The target is sodium/calcium exchanger regulatory protein 1-like, from Gastropoda: MALEEIKKKFGGKWKLDRSENFEDFLKEVGANVVMRKLAATSSPEMTISVEGDVIKIVIKSLVMTREENIKLGEEYESEMRGVKLSNVMVYEDGKLKIKSDPITSGYKAQQLDRDVVDGELVQVIKCGDVVCTRIFKKIE

The starting binder is a nanobody, numbered sequentially along its chain: QVQLQESGGGLVQAGGSLRLSCAASGSSIGNYLMGWYRQAPGKQREFVAISALRATSYAGSVKGRFTISRDNAKNTVYLQMNSLEPEDTAVYYCNVELLLGDYWGQGTQVTVSA

Computed backbone of the complex, before any changes:
Amino acid sequence: MALEEIKKKFGGKWKLDRSENFEDFLKEVGANVVMRKLAATSSPEMTISVEGDVIKIVIKSLVMTREENIKLGEEYESEMRGVKLSNVMVYEDGKLKIKSDPITSGYKAQQLDRDVVDGELVQVIKCGDVVCTRIFKKIE
Amino acid sequence: QVQLQESGGGLVQAGGSLRLSCAASGSSIGNYLMGWYRQAPGKQREFVAISALRATSYAGSVKGRFTISRDNAKNTVYLQMNSLEPEDTAVYYCNVELLLGDYWGQGTQVTVSA
């Protein structure tokens, strides 16, 4: 039920269209000026698919490729540039919500929400006091 | 946790070439943003080149003459320096960008004589 709804609503290939507060988010997570410049010129593609009970999210950009294979409600670990995170995804109120807590000391917890509103994928990332919004348009 | 060791520096005449190496240990470099910086006597450390997953970027003063590359099997980043000029004389440092801060090597001296 939820997985069928997620596949229908979020499934496909998405391309970044626009962002709000992305530079502030990058500063909040400690990216230096060179990394921020490279990331700001990147327009990542995101592919979301559902196979069985696994939600697969692949993000490709100039600076990274990230693949996550997620079962709802189950903790999973990820690593980003030397920082290990413990993550849980839930599906609530029509949104995919991921809470990420650092296993590595010194990194900040993050909340990432994804929704589809008027055919656009709206991604909201909260880290510390910074809220960053990134909007993706469907391309396949 | 990541340790970086530069090598390949030396004395070279203007117009010559050198290849610098940066061997990493303690972690694989495949997903990391790796770079080269340099510091001439009496000056601040300045950006030279950076290698991301699918992109590279260079300081304007070295573009077209220097090439950054990786060998993930050897866990090593290289800087090929061609058409060297006396102004390229500096200590060259390898760097890895992590979310919690940067790690640097000890540096390797490059001296370009007229």

Every structure and binding outcome here is predicted by computer, not measured.

In which direction does G to I at binder position 30, in CDR1, push predicted binding, given a starting design with no reliable pose or contacts?

Upward. I30 only grazes the target's T65, so the benefit may come from stiffening the loop by replacing a flexible glycine. This mutant becomes the template, the best design so far and the base for further changes.

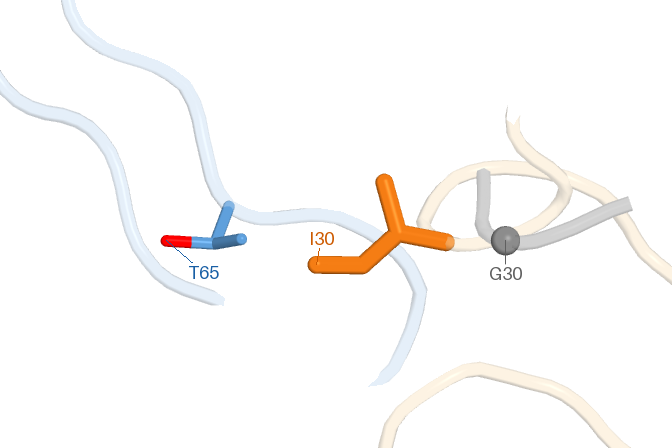
G to I at position 30 near target T65, with the old side chain gray, the new one orange and target residues blue. Throughout, dashed lines are the polar contacts of just the one model drawn; only those that persist from model to model count as bonds in the text.

The binder's L33, in CDR1, rests against the target's helical V34 and M35. Does L to R at position 33 enhance predicted binding?

No, it reduces it sharply, and no reliable pose remains. A long, charged side chain probably suits this hydrophobic patch poorly.

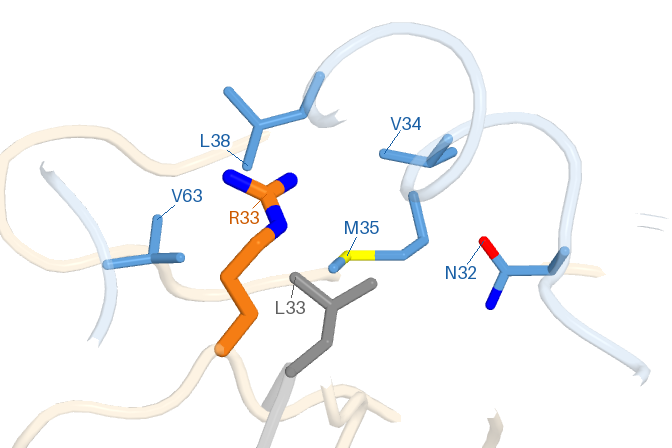
L to R at position 33, with target V34, M35 and L38.

In CDR3, L98 just brushes the target's G30, R81 and G82. Does L to K at position 98 make the modelled binder stickier?

Yes, stickier, and this becomes the template. Lysine makes the same faint contacts, while elsewhere binder R54 gains a hydrogen bond to target T65, and binder A55 and L99 settle against target L62 and A31, respectively. The effect seems indirect.

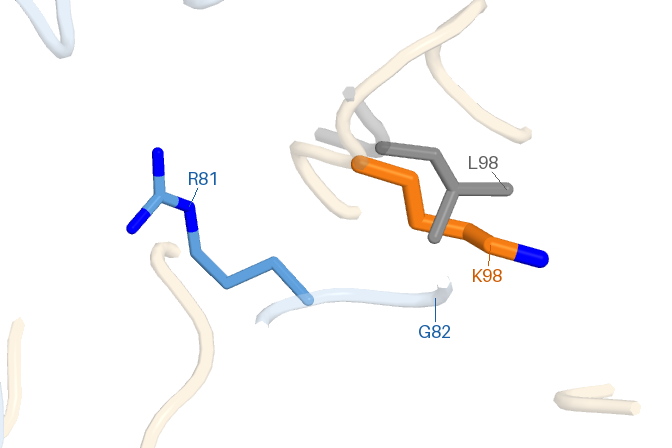
L to K at position 98, with target R81 and G82.

The binder's E97, in CDR3, lies against the target's N32, M35 and R81 and forms a salt bridge with that arginine. Hypothetically, would E to D at position 97 make binding worse or better?

Worse, by prediction. Aspartate keeps the salt bridge and hydrogen-bonds to N32, but the packing goes, as does binder L99's contact with target V29. The shorter side chain probably cannot fill the space.

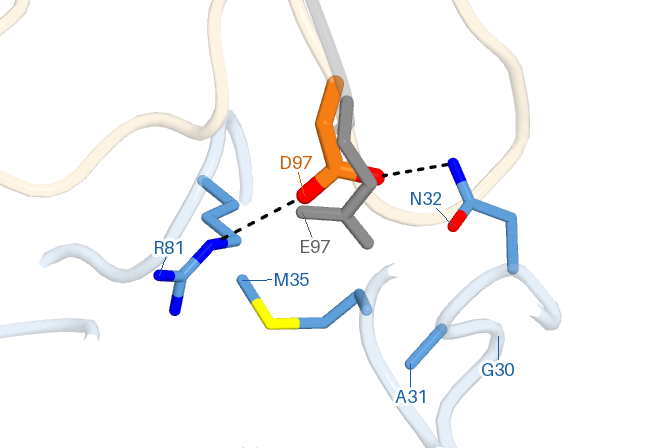
E to D at position 97, with target N32, M35 and R81.

D102, in CDR3, hydrogen-bonds to the target's loop residue N32. True or false: D to Q at position 102 weakens predicted binding.

True, it becomes much weaker, with no dependable pose. Glutamine is both longer and uncharged, and either difference could be responsible.

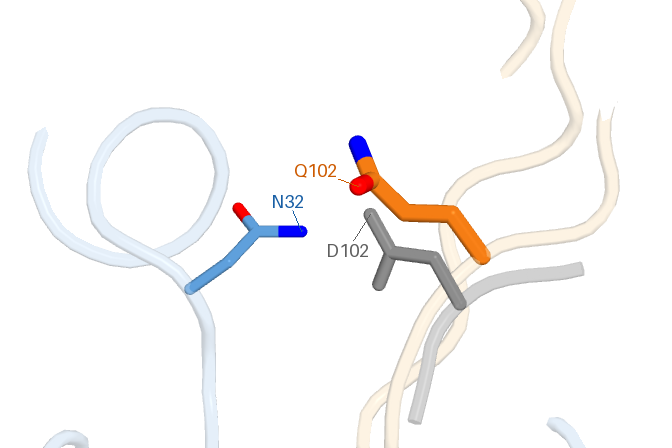
D to Q at position 102, with target N32.

Is L to E at position 33, replacing the leucine that meets the target's V34 and M35, a predicted upgrade?

No, a downgrade. E33 forms a salt bridge with target R81, but binder E97 loses its bridge and packing there, and binder L100 leaves target V83. New contacts from binder I50 to target L38 and binder E97 to target N32 do not compensate. With either charge faring poorly, position 33 appears to need a hydrophobic residue.

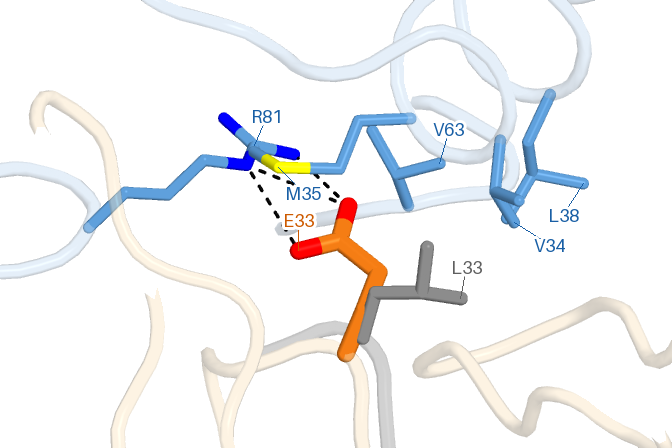
L to E at position 33, with target V34, M35 and R81.

In which direction does D to N at position 102, altering the hydrogen-bond partner of the target's N32, push predicted binding?

Downward. Asparagine hardly reaches N32, and binder L33 and E97 lose their packing against target V34 and R81, respectively. Since its size matches aspartate's, the negative charge probably matters.

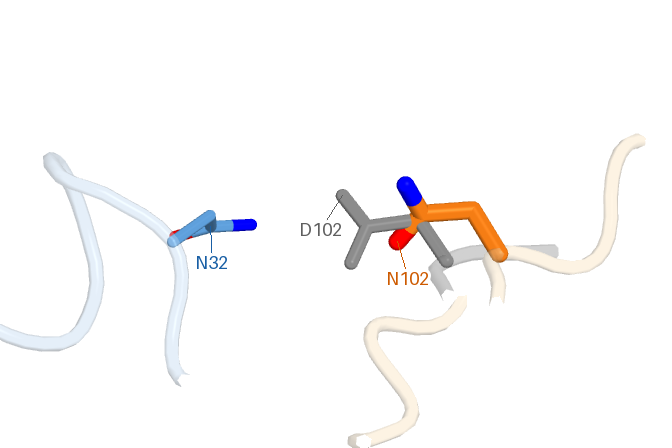
D to N at position 102, with target N32.

In CDR2, I50 sits against the target's V34. Does I to T at position 50 enhance predicted binding?

Yes, greatly, and this mutant is the new template. Threonine still meets V34, while binder E97 gains a hydrogen bond to the backbone of target N32 and binder L100 leaves target G106. The smaller side chain may let the binder seat better against the helix.

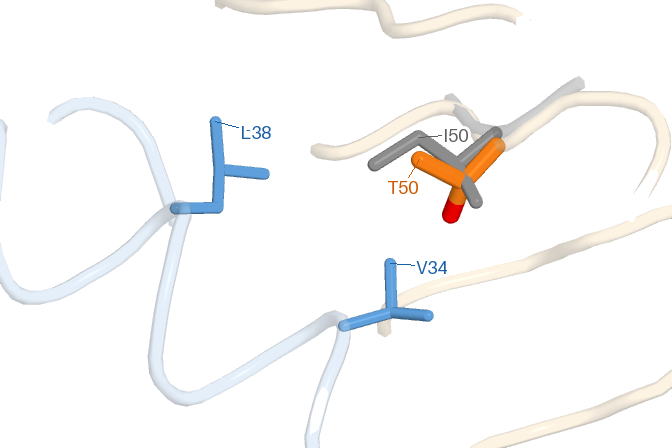
I to T at position 50, with target V34 and L38.

The binder's M34, in CDR1, has no consistent contact with the target. Does M to I at position 34 make the modelled binder stickier?

No, about equally sticky. Isoleucine makes no lasting contact either, which probably explains the indifference. The template keeps methionine.

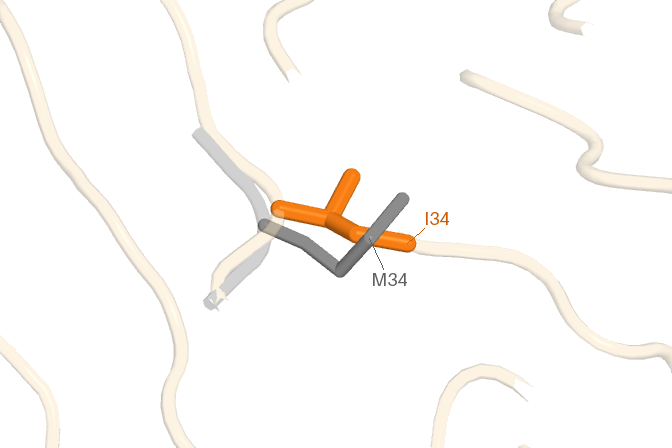
M to I at position 34, with no target residue close enough to draw.

A52, in CDR2, nestles against the target's loop residue V63. Hypothetically, would A to W at position 52 make binding worse or better?

Far worse in the prediction, which finds no reliable pose. Tryptophan's large rings likely cannot fit where a methyl group sat.

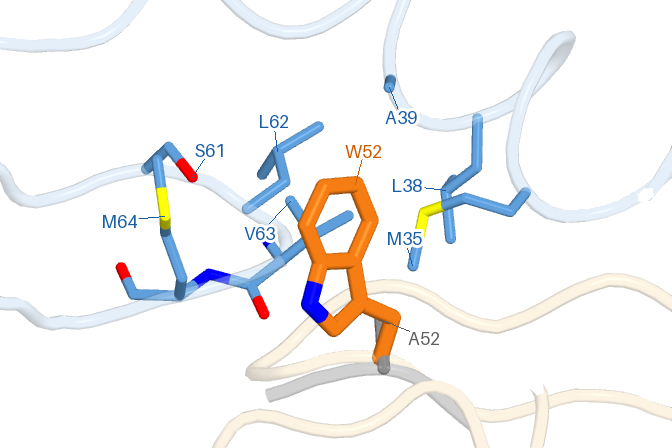
A to W at position 52, laid onto the template's pose, with target M35, L38, L62 and V63.

K98 only skims the target's G30, R81 and G82. True or false: K to L at position 98, restoring the original residue, weakens predicted binding.

True, and by a lot, leaving no trustworthy pose. This agrees with lysine's earlier benefit, though such faint contacts do not explain it.

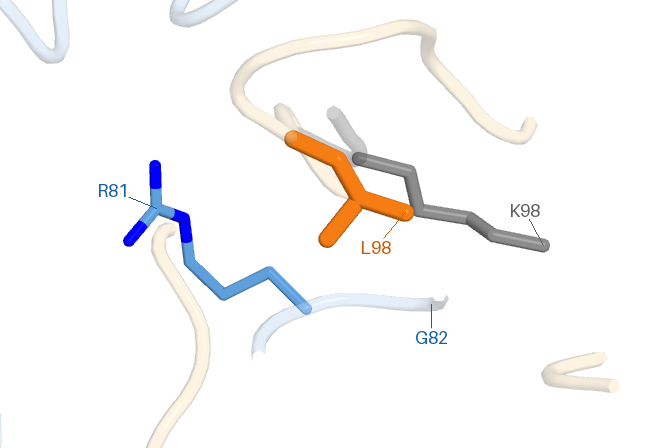
K to L at position 98, laid onto the template's pose, with target R81 and G82.

The binder's N31, in CDR1, leans on the target's M64 and hydrogen-bonds to the backbone of T65, both in a strand. Is N to R at position 31 a predicted upgrade?

No, a downgrade. Arginine merely grazes target V63, and binder Y32, R54 and E97 lose hydrogen bonds to the target backbone at G82, M64 and N32, respectively. A short amide probably fits this strand better.

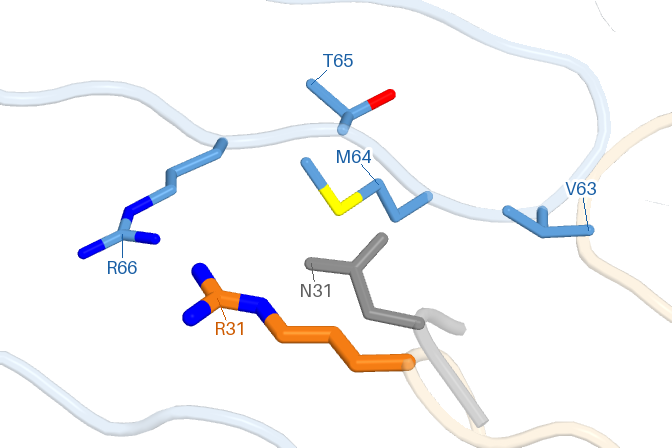
N to R at position 31, with target V63, M64 and T65.

In which direction does K to Q at position 98, with its light contacts to the target's G30, R81 and G82, push predicted binding?

Steeply downward. Glutamine brushes target V63, M64 and R81, and binder L99 loses its packing against target A31. Neither leucine nor polar glutamine can stand in for lysine, which suggests that its charge or reach matters.

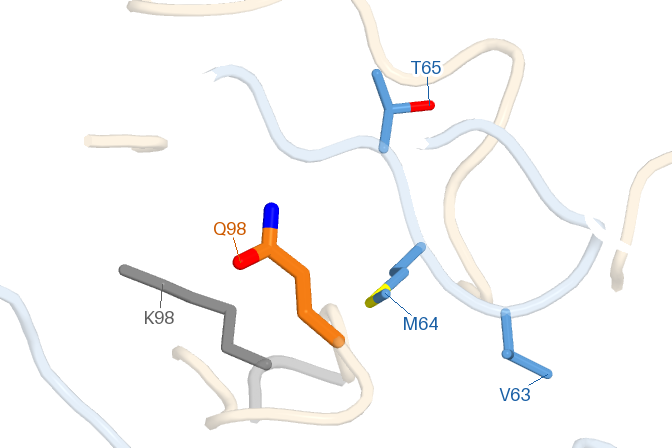
K to Q at position 98, with the old binder laid onto the new pose near target V63, M64 and T65.

Does D to E at position 102, lengthening the acid that hydrogen-bonds to the target's N32, enhance predicted binding?

No, it reduces it greatly. The hydrogen bond survives, but binder F47 loses contact with target V34, and binder R54 loses its bond to target T65. The extra length may displace the binder, so this position seems to need both aspartate's charge and its size.

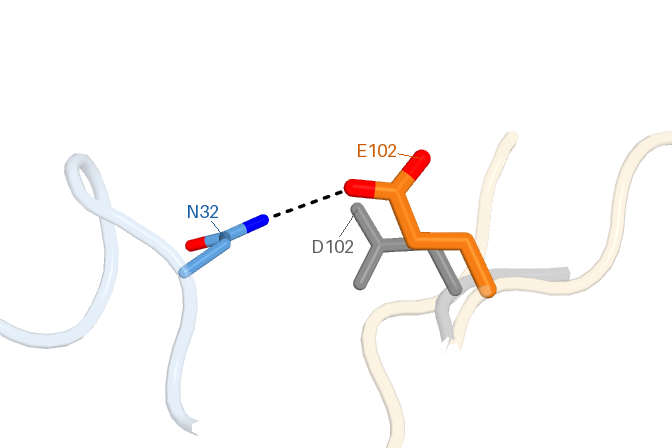
D to E at position 102, with target N32.

Does N to I at position 31, replacing the residue that meets the target's M64 and the backbone of T65, make the modelled binder stickier?

No, far less sticky, with no reliable pose. Isoleucine's side chain cannot hydrogen-bond, and arginine also lost the bond to T65, so that bond is likely an important anchor.

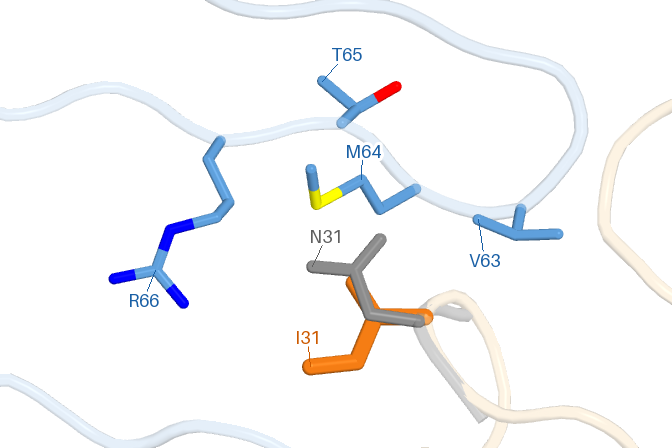
N to I at position 31, laid onto the template's pose, with target M64 and T65.

E97 now bonds to the backbone of the target's N32, besides its salt bridge to R81 and its packing against N32, M35 and R81. Hypothetically, would E to S at position 97 make binding worse or better?

Much worse, as computed. Serine hydrogen-bonds to N32 but gives up the bridge and packing, the likely cause. Binder L100 trades target V83 for G106 and a backbone bond to target G30, and binder N31 gains a bond to target R81, without making up the loss.

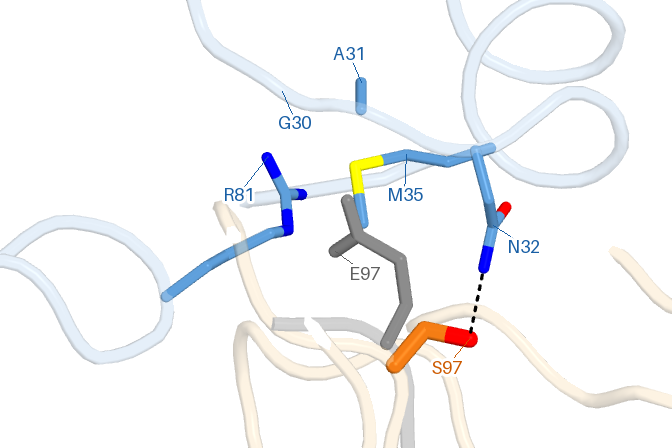
E to S at position 97, with target N32, M35 and R81.

True or false: on the template carrying T50, E to D at position 97, shortening the residue that engages the target's N32, M35 and R81, weakens predicted binding.

True, it becomes far weaker. Only the salt bridge to R81 remains. As before, charge alone seems insufficient without glutamate's reach.

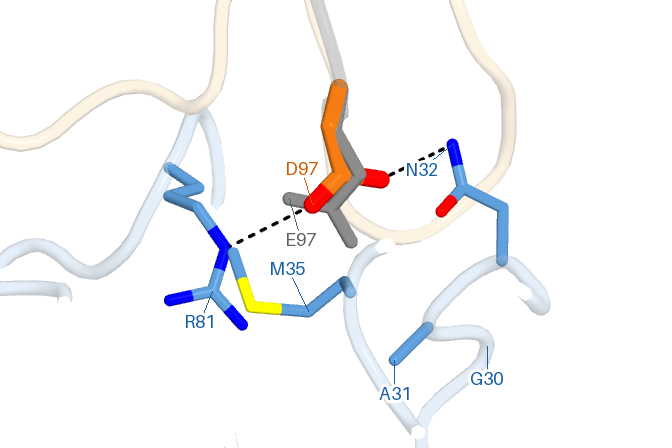
E to D at position 97 on the T50 template, with target N32, M35 and R81.

The best design carries G to I at position 30, I to T at position 50 and L to K at position 98. It has a confidently modelled interface and is predicted to bind far better than the start: QVQLQESGGGLVQAGGSLRLSCAASGSSIINYLMGWYRQAPGKQREFVATSALRATSYAGSVKGRFTISRDNAKNTVYLQMNSLEPEDTAVYYCNVEKLLGDYWGQGTQVTVSA

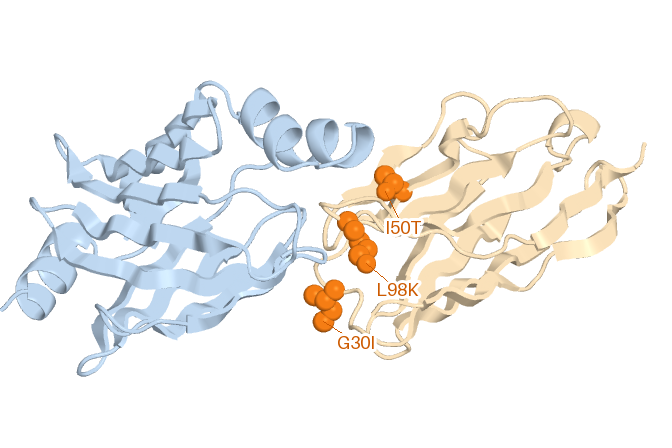
The final complex, with the target pale blue, the binder pale orange and the changed side chains as orange spheres.

What does this target want from a binder?

The predictions favor glutamate at binder position 97, spanning the target's N32, M35 and R81, aspartate at 102 for target N32, and asparagine at 31 for the backbone of target T65. Around the target's V34, M35 and V63, they favor leucine at 33, threonine over isoleucine at 50, and a small residue at 52. Isoleucine at 30 and lysine at 98 are preferred despite little direct contact.

Other modelled contacts were never varied. Binder L99 and L100 cover a largely hydrophobic patch including target V83 and Y107, and binder Y32 meets target R81 and G82. Binder L53, R54 and A55 line the target's S61 to T65 stretch, with L53 and R54 bonding to its backbone.

The predictions argue against charge at binder position 33, bulk at 52, losing the backbone bond at 31, replacing lysine at 98, and even conservative changes to the acids at 97 and 102.